# Mutating a helical minibinder against a phage tail protein

The starting design is an 88-residue minibinder that sits with helices 3 and 4 against a phage tail protein from Cellvibrionales. All structures and outcomes here come from computer prediction, with nothing measured at the bench.

Target: MAFATTVKLGAGTRLYFENPAEPGVYKHLANALRIGQLGTQGEFVETTPISAEVREYIGGLKTPPTKQITFNHVPGNGNYQEFLGLVDNDETLNMRADYKSGDRGDFVLVTSGRIMEDPEGNTQLQQIVFGQQSGDVSWSEV

Starting binder: SMSVEDKLNAARELLKNQKHLTKENIDEAQSRLKKVPGQKAAEQIETIKEVKKLIQDNTRGAAKPEDLIEIMELLSAANRQVKRRAAQ

This is the structural model for those sequences.
């Protein structure tokens, strides 16, 4: 498997958060579906034209693009409920993604709330959590 | 740089034509946000949180309500600013 930052969660890729009240304890968010691409705050890894977004980040005063983390909404999941409570308090959270490749990305998420997507027909309810990455991703091995 | 009041006023403008909320929900959100400038810091934090919860709990419509995202971001940023000021 190539060592790369991945956009989507698949088998062997896991997302975690640290509750600030429990330093060093990372809790698994089993119901996470997508976390977007991870990269340095000064580098854009999305499909948008690089020059436009690089200028946005390099400008220093521009707001970084909003990151969205999508979850299957599972209200009975204890870690998920704890995470949503922190989001509802506008907490800044240490997040962690462990990839199938063996890479670990630690990043800081300045959370900005959440919105439930309205399902069409029989689709699974999805919760979208919004935030901005603060600083660079700290890469290591699991 | 936007003050707390600037952020709240921007959020209130975006709420006016919000298609993913009922008129009743919009009116309630507007009424609560108008009170925030006169509140003490702890009350400001709680009122902003309550408005965010009202939006979260009452959103209608198809997926990806981008204009609601901007409202939520403004409210979160305002709330952080109040918290930082209160901690100093």
């Amino acid at each position: 498997m190539a060592f790369a930052t991945t956009v989507k969660l698949g088998a062997g890729t896991r997302l975690y958060f640290e509750n600030p009240a429990e330093p060093g304890v990372y809790k698994h968010l089993a119901n996470a579906l997508r976390i977007g691409q991870l990269g340095t705050q000064g580098e854009f890894v999305e499909t948008t034209p690089i020059s436009a977004e690089v200028r946005e980040y390099i400008g220093g005063l521009k707001t970084p693009p909003t990151k969205q983390i999508t979850f299957n909404h599972v209200p009975g999941n204890g870690n998920y409920q704890e995470f949503l409570g922190l989001v509802d308090n506008d907490e800044t959270l240490n997040m962690r993604a462990d990839y199938k490749s063996g890479d670990r990305g630690d990043f800081v998420l300045v959370t900005s709330g959440r919105i439930m997507e309205d399902p069409e027909g029989n689709t699974q309810l999805q919760q979208i959590v919004f935030g901005q990455q603060s600083g660079d991703v700290s890469w290591s091995e699991v | 740089s936007m003050s707390v009041e600037d952020k709240l006023n921007a959020a209130r403008e975006l709420l006016k034509n919000q298609k993913h909320l009922t008129k009743e929900n919009i009116d309630e959100a507007q009424s609560r946000l108008k009170k925030v400038p006169g509140q003490k810091a702890a009350e400001q934090i709680e009122t902003i949180k309550e408005v965010k919860k009202l939006i979260q709990d009452n959103t209608r419509g198809a997926a990806k309500p981008e204009d609601l995202i901007e409202i939520m971001e403004l409210l979160s940023a305002a709330n952080r600013q109040v918290k930082r000021r209160a901690a100093q």

Along helix 4, the binder's L68 and I69 rest on the target's I115 and F130, respectively, and its E73 hydrogen-bonds to the target's T66. Further on, binder residues S76, N79, R80 and K83 form hydrogen bonds around the target's N89, D90, T111 and S112. From helix 3, K49 hydrogen-bonds to target N89, K52 forms a salt bridge with target D90, and Q56 leans on target R114.

Each candidate adds one binder mutation to the current lead, which at first is this design.

## The face around target F130, and an outlying loop

Against the target, I69R makes for a far worse predicted binder. The isoleucine lies on target F130, whereas with arginine no reliable pose emerges. A long, charged side chain is probably a poor partner for that aromatic ring.

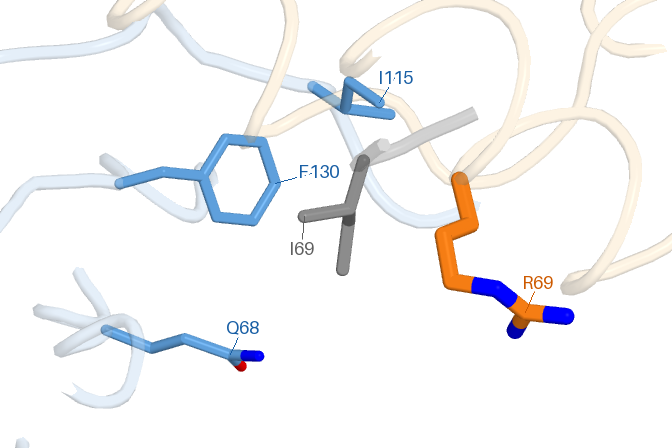
I69R overlaid on the lead's pose near target Q68, I115 and F130, with the old side chain gray, the new one orange and target residues blue. Dashes in these pictures mark polar contacts in a single prediction; the text counts only contacts that most of the models share.

In the K40T variant, predicted binding is about as strong as in the current lead. Neither residue at this loop position keeps a contact with the target, which likely explains the indifference. Binder E73 stops packing against target T66, but the lead stands.

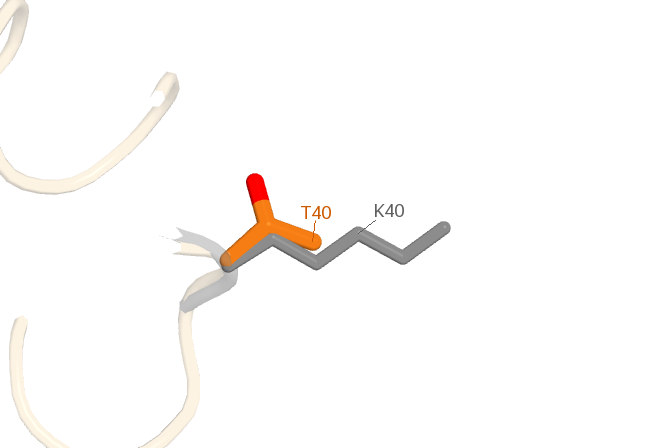
K40T, with no target residue near enough to draw.

Next comes M72T, and predicted binding is diminished by it. The methionine, in helix 4, only grazes the target strand from S112 to I115. Threonine settles against target G113, but the pose shifts and binder L68 loses target I115. A short, branched residue may draw the helix into a less favorable position.

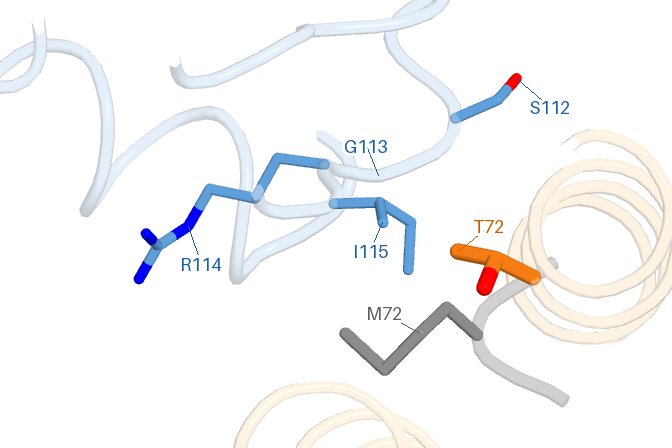
M72T beside target S112, G113, R114 and I115.

With M72E, the binder is expected to bind far less tightly. The methionine's light contact gives way to no dependable pose at all. Burying a carboxylate near the target's I115 and F130 is plausibly too costly.

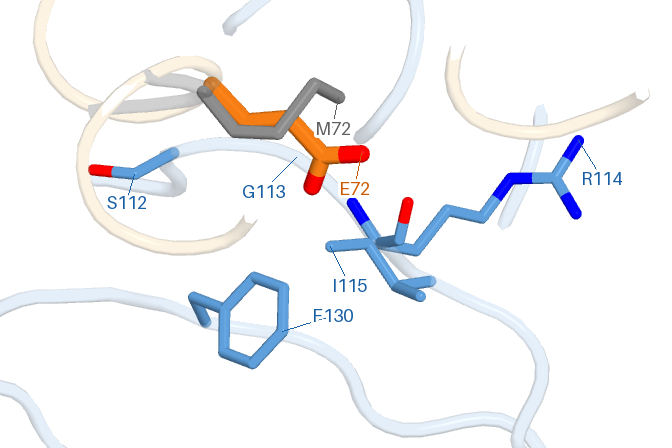
M72E overlaid on the lead's pose, near target S112 to I115 and F130.

The prediction for M72N places it roughly level with the current lead. In a shifted pose, the asparagine and binder P65 both reach target F130. Meanwhile, binder S76 loses its hydrogen bond to the target's S112 backbone, and binder R80 leaves target V110. Gains and losses seem to cancel, so a neutral polar residue is tolerable here. The lead is unchanged.

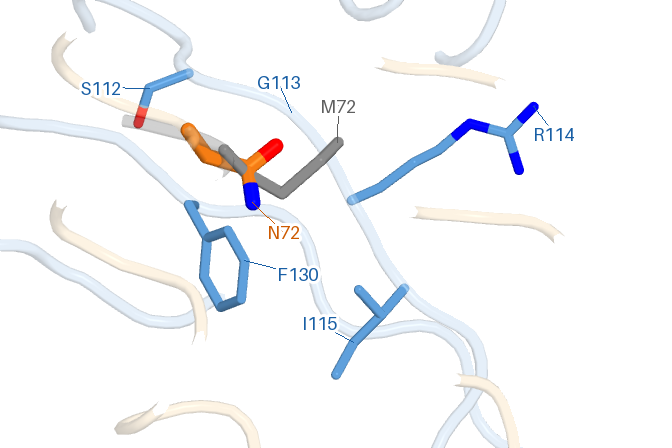
M72N among target S112 to I115 and F130.

## Helix 4 and the loop before it

R80P makes for a much worse binder in the prediction. The arginine hydrogen-bonds to the backbone of target D90 and T111 and lies against target V110. With proline, no convincing pose is found. Proline cannot donate those bonds and probably distorts helix 4 as well.

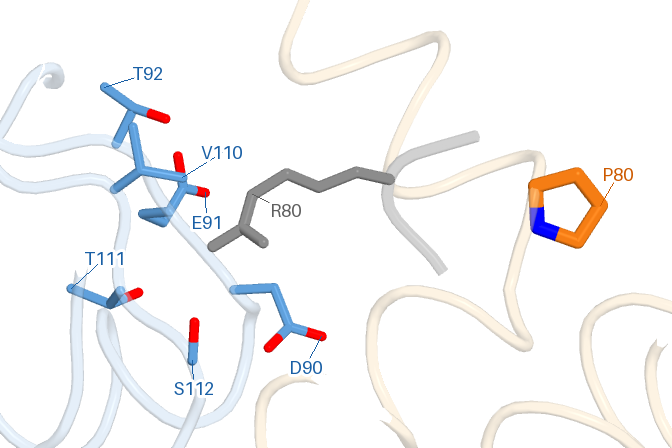
R80P overlaid on the lead's pose, near target D90, V110 and T111.

In the K64N variant, modelled binding is about as strong as in the current lead. The pose moves, but neither lysine nor asparagine holds on to the target from this loop site, so there is apparently little to gain or lose. The mutation is not kept.

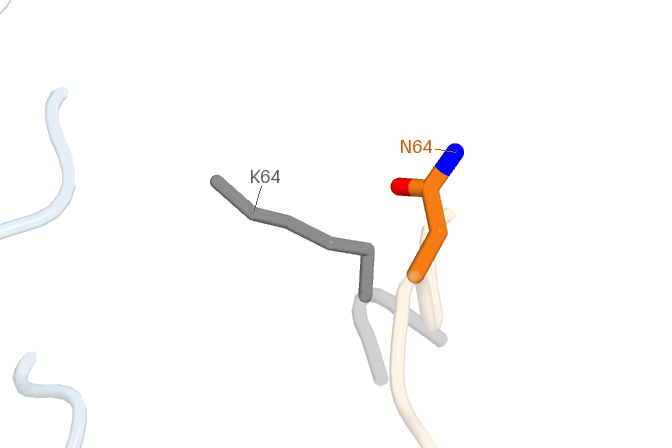
K64N, with no target residue in drawing range.

The next candidate carries A63V, and computed binding is essentially unaffected. The loop alanine just brushes target D118, and valine finds no lasting contact. Binder L68 and E73 lose their packing on target I115 and T66, respectively, at no evident cost. The lead stays.

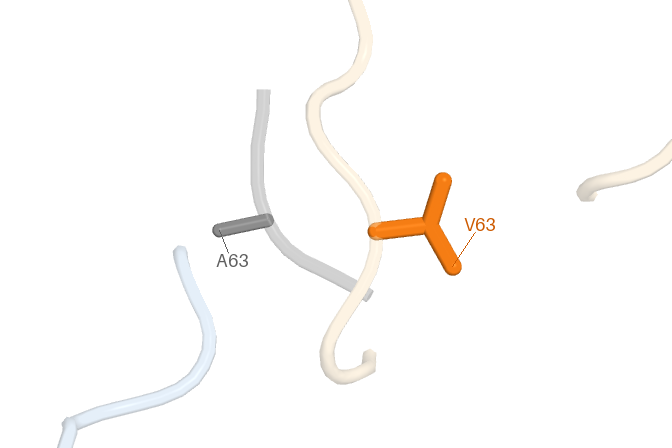
A63V, with no target residue close enough to show.

With T59Q, the binder is expected to bind much less tightly. The threonine, in the loop after helix 3, hardly touches target I115, yet the glutamine variant has no reliable pose. So faint a contact does not explain the drop.

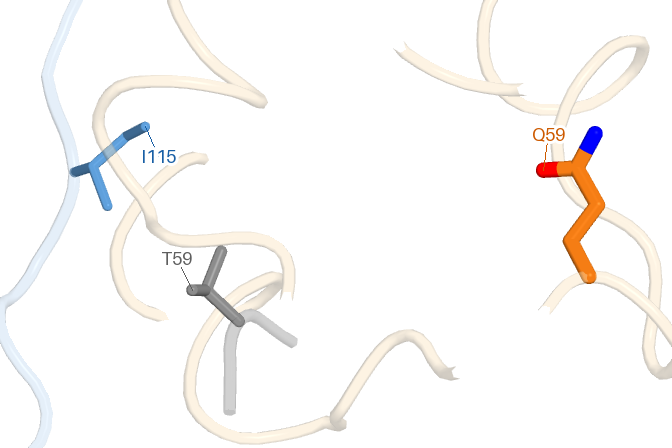
T59Q overlaid on the lead's pose beside target I115.

The prediction for M72F puts it above the current lead. Where methionine skimmed the target strand, phenylalanine packs against target F130. The pose shifts, binder P65 meets target I128 and F130, and binder K52 gains a hydrogen bond to the target's S112 backbone. Binder E73 loses its packing on target T66 but keeps the hydrogen bond.

Both substitutions at position 72 that reach target F130, asparagine and phenylalanine, hold or improve predicted binding, and the aromatic ring likely suits that nonpolar surface better. M72F is carried forward as the current lead.

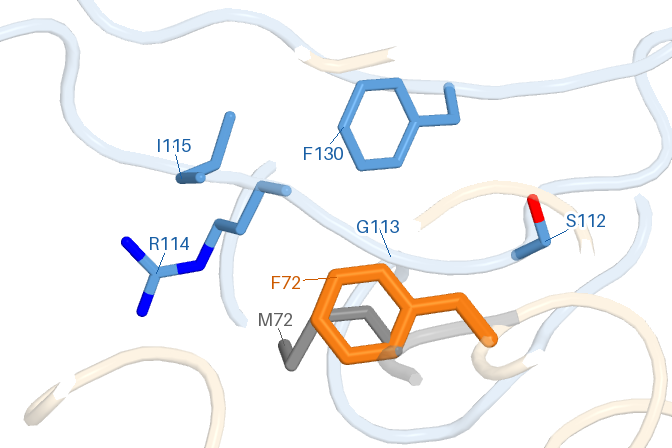
M72F with target S112 to I115 and F130.

## Polar contacts and the end of helix 3

Against the target, S76L makes for a far worse predicted binder. This helix 4 serine hydrogen-bonds to target D90 and the S112 backbone while fitting closely against both residues. Leucine leaves no credible pose, presumably because it removes the hydroxyl and crowds a tight polar site.

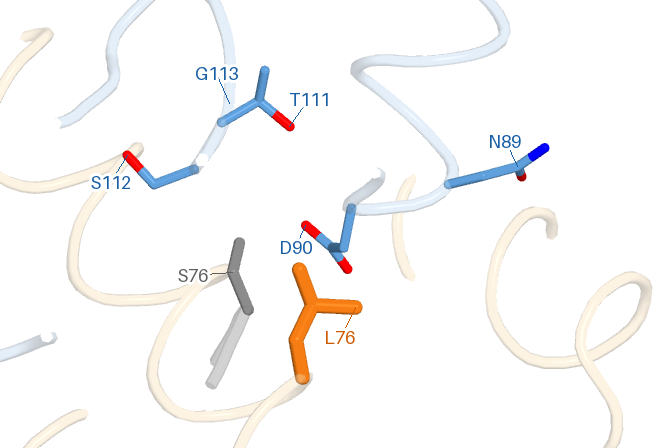
S76L overlaid on the lead's pose, near target N89, D90 and S112.

In the E73F variant, predicted binding is far weaker than in the current lead. The glutamate accepts a hydrogen bond from target T66, and with phenylalanine the binder has no trustworthy placement. The lost bond, the bulky ring or both could be responsible, even though the same ring suits the position next door.

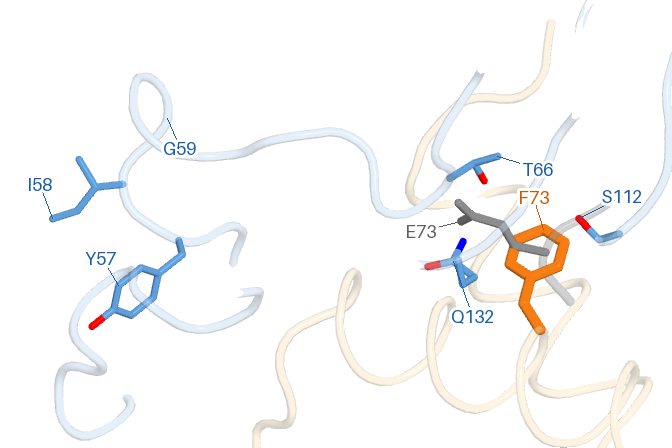
E73F near target Y57, I58, T66 and Q132.

Now take T59I, which leaves modelled binding about the same. In this lead, the threonine rests on target I115. Isoleucine gives that up, while binder F72 picks it up. The binder also loses contacts from M2 to target Y57, K52 to target S112, and E66 to target Q68.

Isoleucine shares threonine's beta-branching and glutamine does not, so loop shape may matter here, although the two mutations are made on different leads. T59I is not kept.

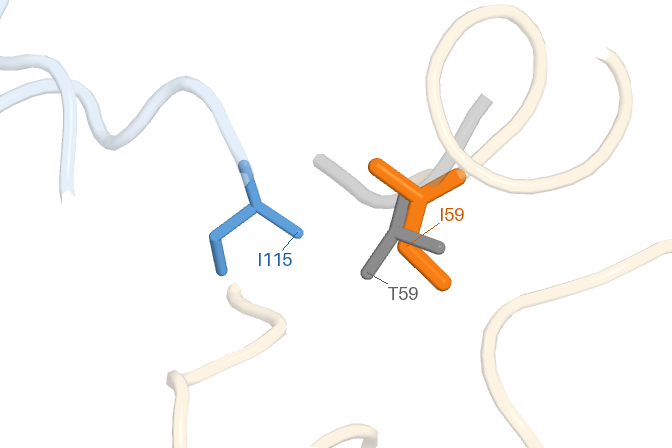
T59I next to target I115.

With Q56E, the binder is expected to bind less tightly. Both side chains lean on target R114 from helix 3, but glutamate also brings a negative charge close to target D88. Binder R60 and G61 gain contacts with target M116, while binder M2, T59 and E66 lose theirs with the target. Repulsion from D88 probably outweighs any attraction to R114, and the lead stays.

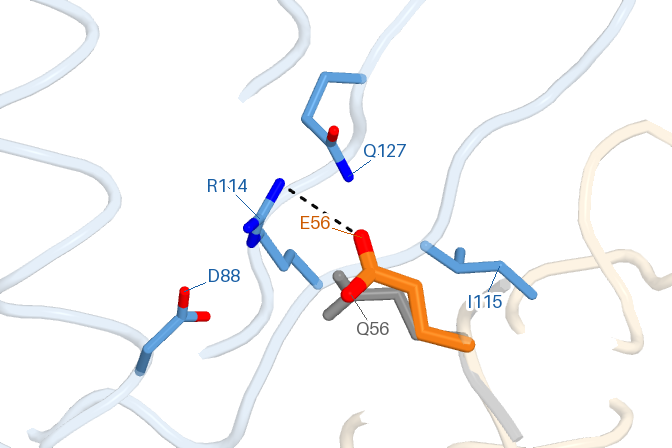
Q56E with target D88, R114, I115 and Q127.

## The target's N89 and D90

The prediction for N79R ranks it above the current lead. The asparagine, in helix 4, offers a hydrogen bond to target D90. Arginine turns that into a salt bridge, packs along target N89, and hydrogen-bonds to both its side chain and backbone. Its reach and positive charge appear well matched to this acidic, polar patch.

Elsewhere, binder F72 gains target I115 as binder T59 loses it, and binder K49 and E66 drop their hydrogen bonds to target N89 and Q68. N79R joins M72F in the current lead.

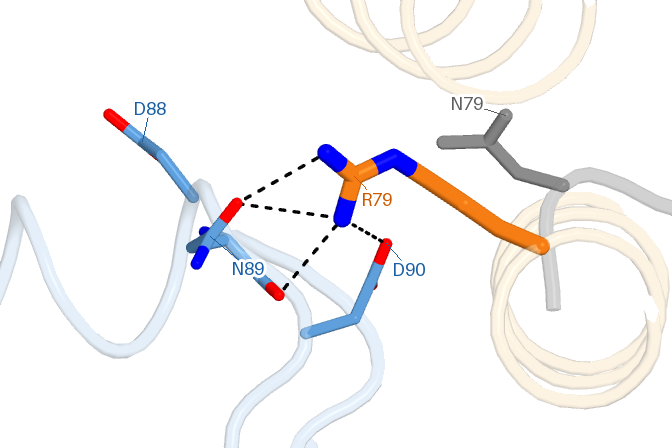
N79R beside target D88, N89 and D90.

K83R makes for a much worse predicted binder. In this lead, the helix 4 lysine only skims target N89, yet arginine yields no reliable pose. The charge is conserved and the contacts offer no clear explanation, though crowding near the binder's R79, one turn away, is conceivable.

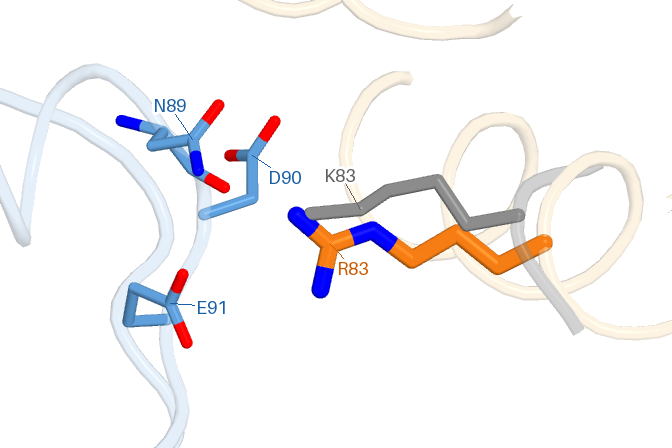
K83R overlaid on the lead's pose, near target N89, D90 and E91.

## What this target wants

The best design carries M72F and N79R. It has a confidently modelled interface and is predicted to bind far better than the start.

Final binder: SMSVEDKLNAARELLKNQKHLTKENIDEAQSRLKKVPGQKAAEQIETIKEVKKLIQDNTRGAAKPEDLIEIFELLSAARRQVKRRAAQ

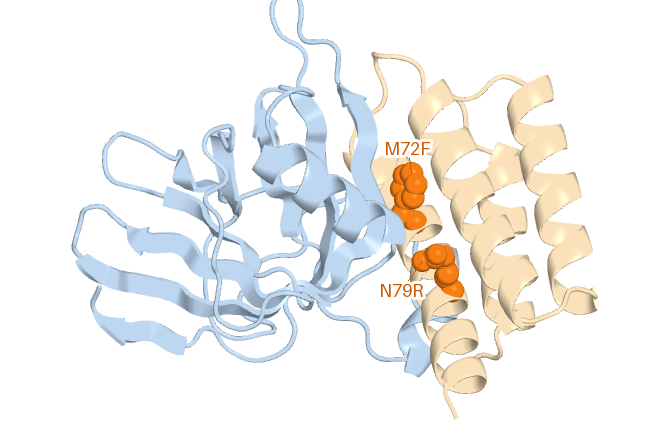
The final complex, with the target pale blue, the binder pale orange and the mutated side chains as orange spheres.

The predictions favor a helix 4 with a nonpolar patch followed by precise polar contacts. Binder I69 and an aromatic residue at 72 cover the target's F130 and I115. Binder E73 bonds to target T66, and a small hydroxyl-bearing residue at 76 bridges target D90 and S112. Around target N89 and D90, long positive side chains are favored: the binder's R79 and R80, supported by K52 from helix 3. Near target D88, neutral glutamine at binder position 56 fares better than glutamate.

The predictions disfavor arginine at binder position 69, glutamate or threonine at 72, bulky nonpolar residues at 73 or 76, and proline at 80. Binder loop positions 40, 63 and 64 tolerate the mutations tried without benefiting. Light contact is no guarantee of freedom, however, so T59Q and K83R are also best avoided.